# A helical minibinder against a Bacteroidota endonuclease

The starting design is a 68-residue minibinder that lays two helices against an endonuclease from Bacteroidota, whose sequence here may represent a single domain.

Target: MFTVYVLYSIHFDKIYIGYSSDLADRFKSHNELATKGWTIKFRPWSILHTEDFVSKSEAMKRELQLKSAAGRRFIRELVTKNQLRDNSSA

Starting design: SEEAMRILEALMDEANTLDQLVESLVEALREGASGEIVEMIFDIIRETIKIMEGLLREFEDYVRKHTQ

Predicted complex (target, then binder):
Amino acid sequence: MFTVYVLYSIHFDKIYIGYSSDLADRFKSHNELATKGWTIKFRPWSILHTEDFVSKSEAMKRELQLKSAAGRRFIRELVTKNQLRDNSSA
Amino acid sequence: SEEAMRILEALMDEANTLDQLVESLVEALREGASGEIVEMIFDIIRETIKIMEGLLREFEDYVRKHTQ
């Protein structure tokens, strides 16, 4: 099983898109353990969105769709929804 | 300036997307991915480059208006 995931860094307003057969391990790498790569610069990260796939090929296609202009627009809508939800109690 | 930072941040986001797409291309070639997947990667790379070109022009215009 493969999970397509979207990470959000609220402090830096950054988005990261990937897929993994072990999301928990990959998230810990991004957020804690890795010593190089783009994501270490924008810690901490939270998980904004996930989609599960049986096929690696389907997960790869979905990851690429999310990296397109249209996909990133969809993700920005999720960020807005999440921020409004977080601020609704104020 | 707020406009200058917006343009630079957008450019950095596109550069990150491009970096990730190149990694995806390397992985796809190593695994013998379908022509459809490889073509999708190239299409998105081209889209990203076009966006970066626009952001660069926008930043050059900003600098020209605000410097001597």

Binder helix 1 reaches the target's strand residues K14 and Y16, along with W38, K56, K67 and R72. Helix 2 follows the target from K61 through L64 to S68 and A69. All structures and binding effects here are computed, not measured, and may be mistaken.

Each step mutates the working design, meaning the best binder so far.

## Polar contacts on both helices

Step 1 combines E14Y, Q20I, E31Y and E47V. Binder E14 and E31 form salt bridges with target R72 and K56, Q20 meets target Y16 and K67, and E47 hydrogen-bonds to the backbone of target A69. Predicted affinity is far lower, and the variant cannot be placed reliably. Losing so much polar pairing is a plausible cause, though no single mutation can be blamed.

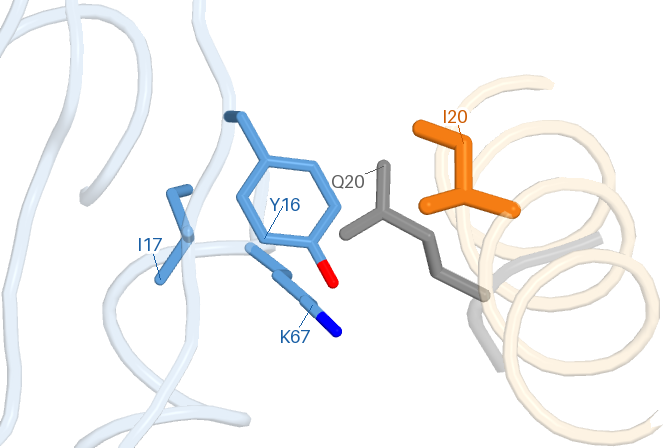
Binder Q20I beside target Y16, I17 and K67, with the old side chain gray, the new one orange and target residues blue. Dashes in these pictures mark polar contacts in a single prediction; the text counts only contacts that most of the models share.

Step 2 makes E47I alone, replacing the glutamate that rests against target A69 and bonds to its backbone. The variant is less likely to bind, by the model. The isoleucine finds no lasting partner, although binder I44 gains contact with target K67. A hydrocarbon side chain cannot accept a backbone hydrogen bond, which probably explains the cost.

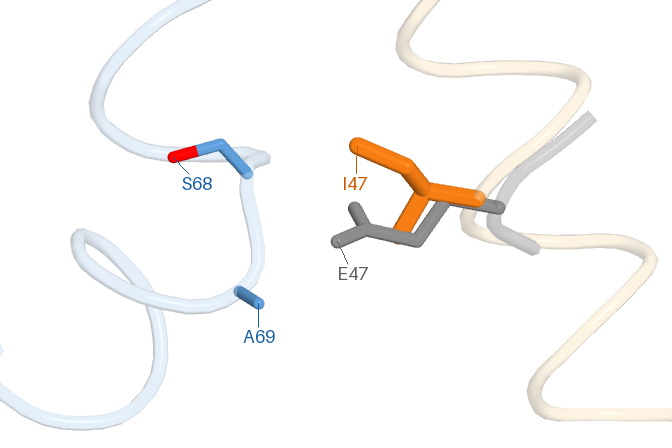
Binder E47I beside target S68 and A69.

Step 3 tries E47V at the same contact with target A69. Predicted affinity is lower. No dependable pose emerges, but valine presumably shares isoleucine's inability to replace the hydrogen bond.

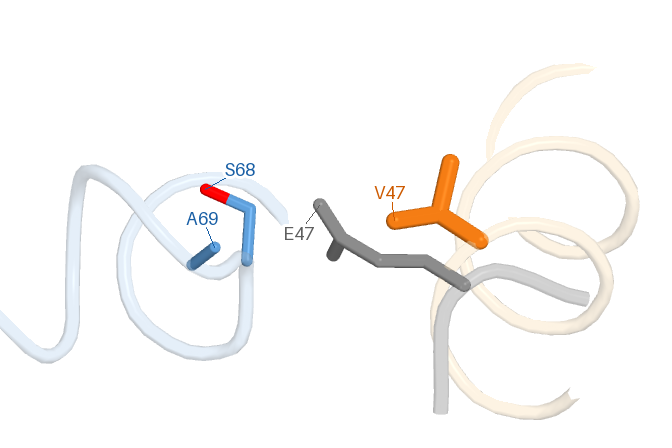
Binder E47V beside target S68 and A69.

Step 4 pairs S24W with E31N. Binder S24 only grazes target E63 and K67, while E31 pairs with target K56. By the model, this variant is far less likely to bind, and its placement is uncertain. Tryptophan may crowd a site sized for serine, and asparagine gives up a charge, but the effects cannot be separated.

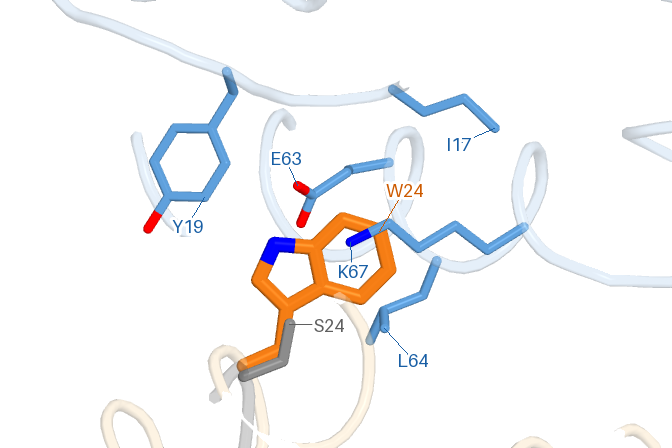
Binder S24W, overlaid on the earlier design's pose, among target I17, Y19, E63, L64 and K67.

Step 5 makes Q20N and E36H. Binder Q20 lies against target Y16 and hydrogen-bonds to K67, and E36 forms a salt bridge with target K61. Predicted affinity is lower, again without a trustworthy pose. The shorter amide may fall short of its partners, and histidine lacks the negative charge that attracts lysine. The starting design remains the working design.

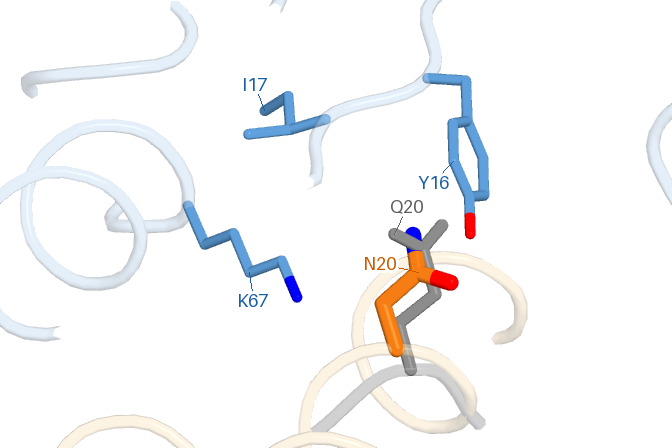
Binder Q20N near target Y16, I17 and K67.

## Around target L64 and W38

Step 6 makes I41A, trimming a side chain that touches target L64. Predicted affinity is higher, and the mutation enters the working design. Alanine still reaches target L64, while binder I37 shifts from target K61 to S57 and binder M40 adds target Q65. The smaller residue may let helix 2 settle more comfortably.

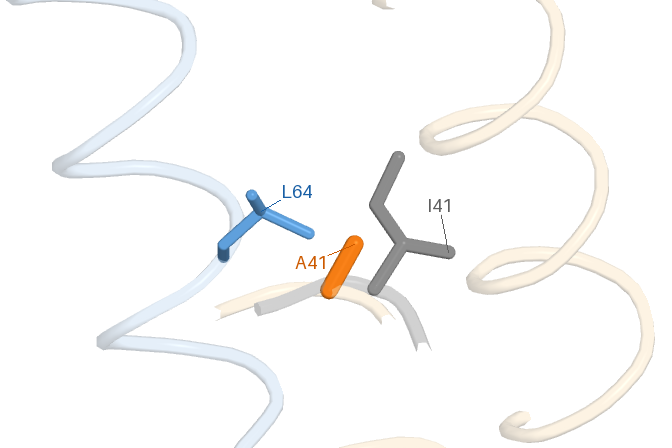
Binder I41A beside target L64.

Step 7 combines N16G and M40Q. Binder N16 leans on target W38, and M40 on target K61, L64 and Q65. Predicted affinity is about unchanged, so neither mutation is kept. Glycine loses the tryptophan contact, while glutamine stays against target L64 and hydrogen-bonds to the backbone of K61. Elsewhere some packing is added, and a salt bridge from binder E27 to target K56 disappears. Gains and losses may cancel.

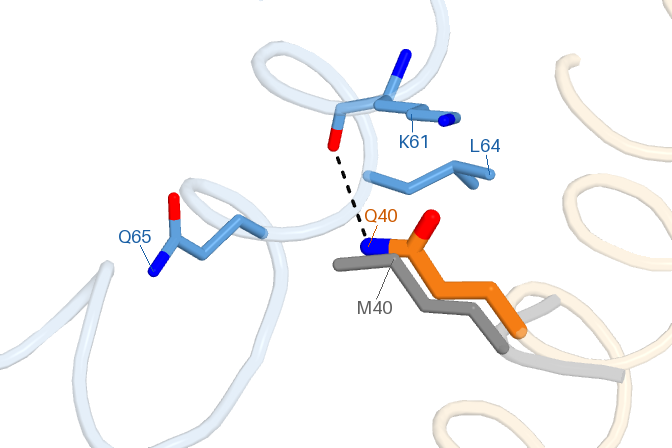
Binder M40Q with target K61, L64 and Q65.

Step 8 makes T17P, Q20L, S24D and E47Y. In the working design, T17 brushes target K67 and R72, Q20 meets target Y16 and K67, S24 hydrogen-bonds to target E63 and K67, and E47 holds target A69. The variant is far less likely to bind, by the model, and has no reliable pose. Proline may distort helix 1, aspartate may repel target E63, and the other mutations replace useful polar groups.

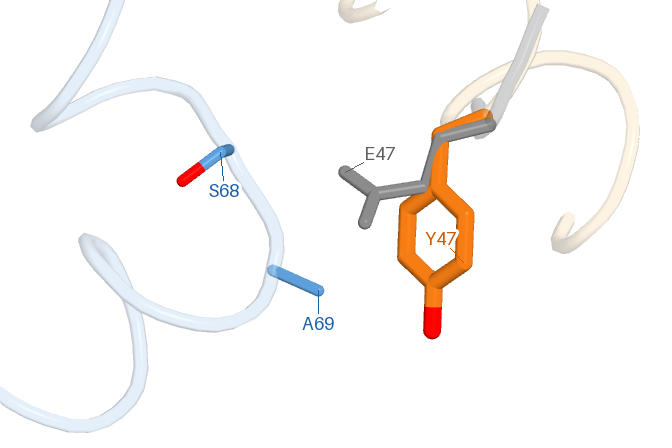
Binder E47Y, overlaid on the earlier design's pose, beside target S68 and A69.

Step 9 makes N16D and M40L, at the asparagine touching target W38 and the methionine spanning target K61, L64 and Q65. By the model, the result is more likely to bind, and both mutations are carried forward. Binder D16 keeps target W38 and adds a salt bridge to K14, while L40 retains target K61 and L64. Binder A33 gains target M60, and E27 loses its bridge to target K56. The new charge pair, leucine's fit, or both could account for the gain.

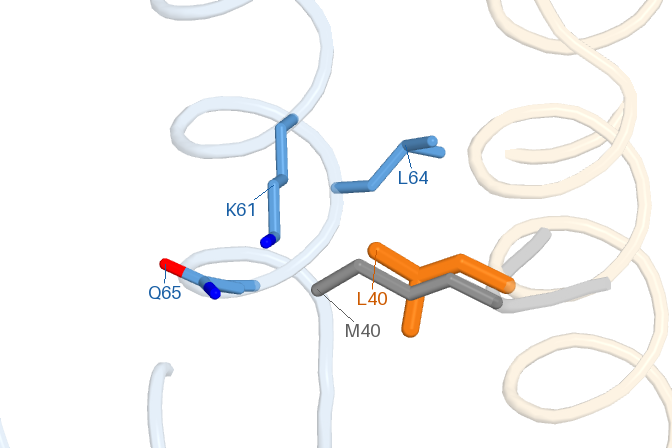
Binder M40L with target K61, L64 and Q65.

## The target's strands and the stretch from K67 to R72

Step 10 brings M12E, D19F, E27R and I44V. Binder M12 and D19 have no persistent partners, E27 skims target Y19, and I44 sits against target L64 and S68. Predicted affinity is higher, and all four join the working design.

Binder E12 now pairs with target K14, F19 lies against target W38, and R27 rests on target Y19, hydrogen-bonding to its side chain and backbone. Binder V44 keeps only target S68. The unchanged Q20 gains hydrogen bonds to the backbone of target I15 and I17. A broader hold by helix 1 is a likely explanation, although the credit belongs to the group.

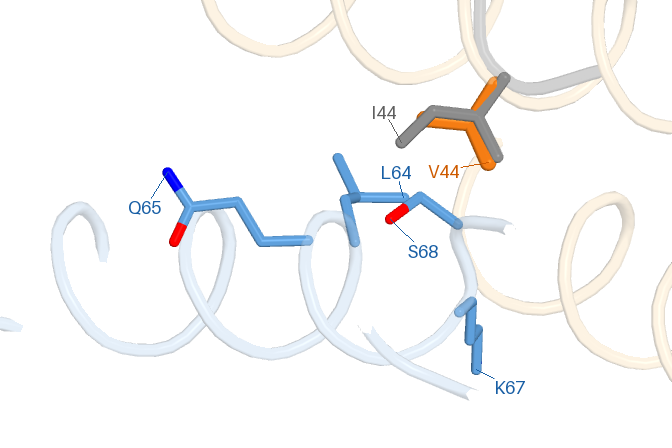
Binder I44V near target L64, Q65, K67 and S68.

Step 11 makes T17Y, where threonine touches target K67 and R72. The variant is about as likely to bind, by the model, and is not adopted. Tyrosine keeps the same partners, and binder T48 gains a hydrogen bond to target R72. The larger ring apparently adds little.

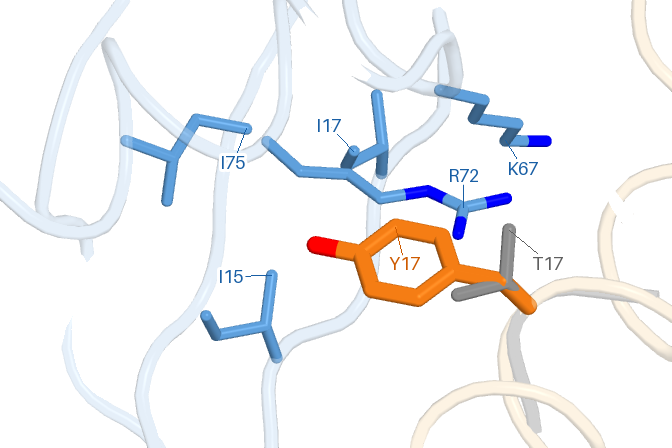
Binder T17Y among target I15, I17, K67, R72 and I75.

Step 12 pairs L21V with E47F. Binder L21 contacts target K67, and E47 bonds to the backbone of target A69. Predicted affinity is lower. Both replacements still touch those partners, but the hydrogen bond is gone and nearby packing shifts. This fits the earlier losses at binder position 47, though L21V may contribute.

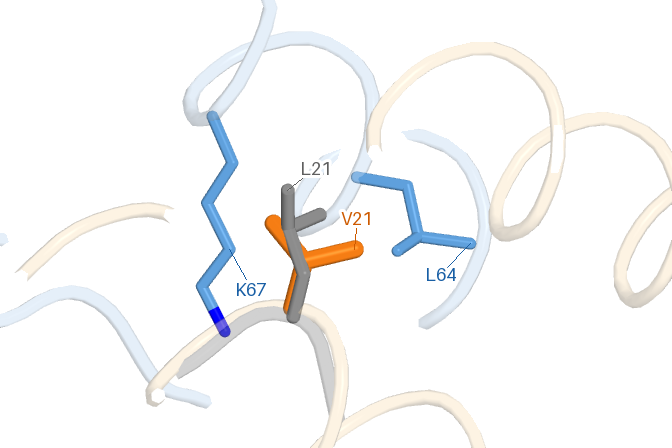
Binder L21V beside target L64 and K67.

Step 13 makes E14Q, neutralizing the glutamate paired with target R72. Predicted affinity stays about level, and the working design keeps E14. Glutamine makes no stable contact, suggesting that this salt bridge contributes little, perhaps because water competes for both charges.

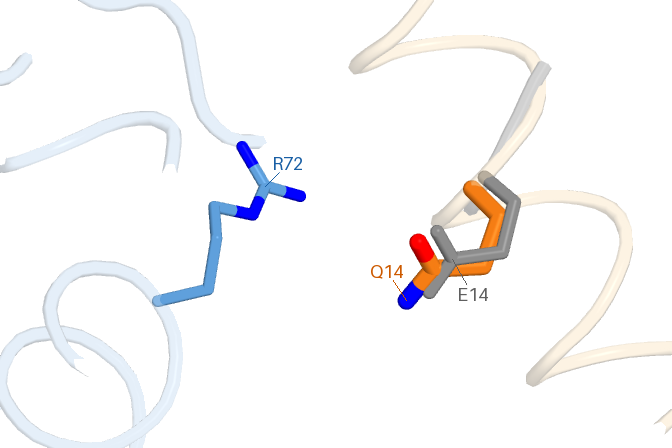
Binder E14Q beside target R72.

Step 14 combines D13W, D16E, Q20W and E23L. Binder D13 lightly touches target R76, D16 meets target K14 and W38, and E23 hydrogen-bonds to target Y16. Binder Q20 bonds to the backbone of target I15 and I17 while contacting Y16 and K67. By the model, the variant is far less likely to bind.

Binder W13 reaches target I15 and R72, and E16 preserves the aspartate's partners. Binder W20 lies against target Y16 and W38 without the backbone bonds, L23 disengages, and binder F19, S24 and R27 also lose contacts. The added bulk seems a poor trade for the polar network.

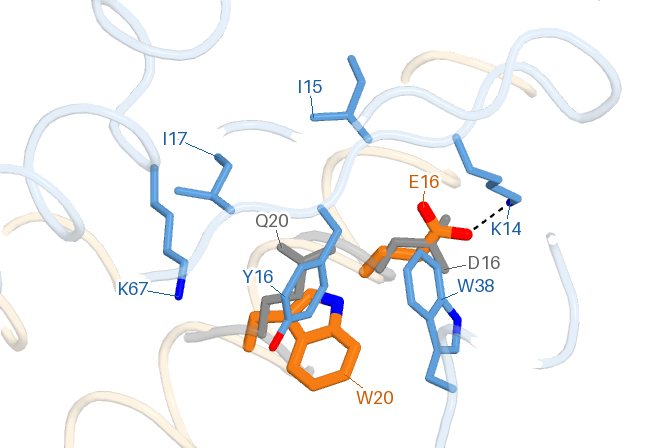
Binder Q20W and D16E among target K14, I15, Y16, I17, W38 and K67.

Step 15 makes V44Q, where valine rests against target S68. Predicted affinity is lower. Glutamine touches target L64 and S68 and bonds to the L64 backbone, but binder E47 loses its bond to target A69, and binder T17 and L40 lose packing. The longer polar side chain may gain its own contacts at its neighbors' expense.

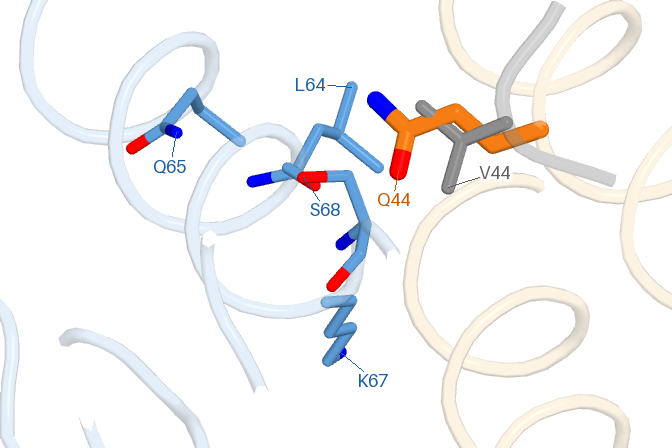
Binder V44Q near target L64, Q65, K67 and S68.

Step 16 makes Q20I alone, replacing the amide bonded to the backbone of target I15 and I17. Predicted affinity is far lower. Isoleucine touches target Y16, W38 and K67, but the backbone bonds vanish, as does the bond from binder S24 to target E63. Nonpolar contact apparently cannot replace glutamine's reach and hydrogen bonding, a reading consistent with every other variant at this position.

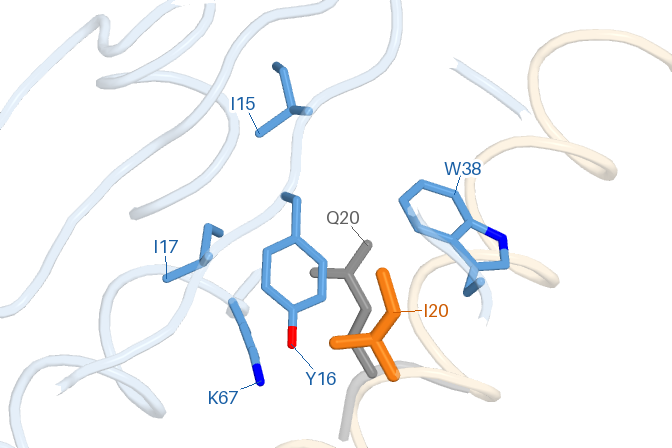
Binder Q20I among target I15, Y16, I17, W38 and K67.

## The whole interface

The best design overall comes from step 10 and carries M12E, N16D, D19F, E27R, M40L, I41A and I44V. Its predicted affinity is far higher than the starting design's, and its interface is modelled with confidence.

Final design: SEEAMRILEALEDEADTLFQLVESLVRALREGASGEIVELAFDVIRETIKIMEGLLREFEDYVRKHTQ

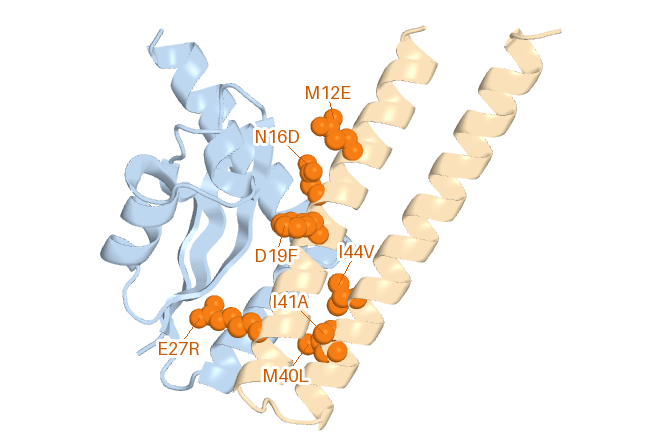
The final complex, with the target pale blue, the binder pale orange and side chains that differ from the start as orange spheres.

The predictions favor a binder whose side chains hydrogen-bond to this target's backbone: glutamine at position 20 for target I15 and I17, and glutamate at 47 for target A69. Single mutations support both choices. Along helix 2 they favor modest nonpolar residues, most clearly alanine at 41 against target L64, accompanied by binder L40 and V44.

On helix 1, the favored design has acids at 12 and 16 for target K14, an aromatic ring at 19 for target W38, serine at 24 for target E63 and K67, and arginine at 27 for target Y19. Binder E31 and E36 pair with target K56 and K61. These preferences are less certain because they rest on combined mutations. Binder positions 14 and 17 tolerate glutamine and tyrosine, respectively.

The predictions argue against hydrophobic replacements at binder positions 20 and 47, against glutamine at 44 and, more tentatively, against bulk or negative charge at 24 and proline within helix 1.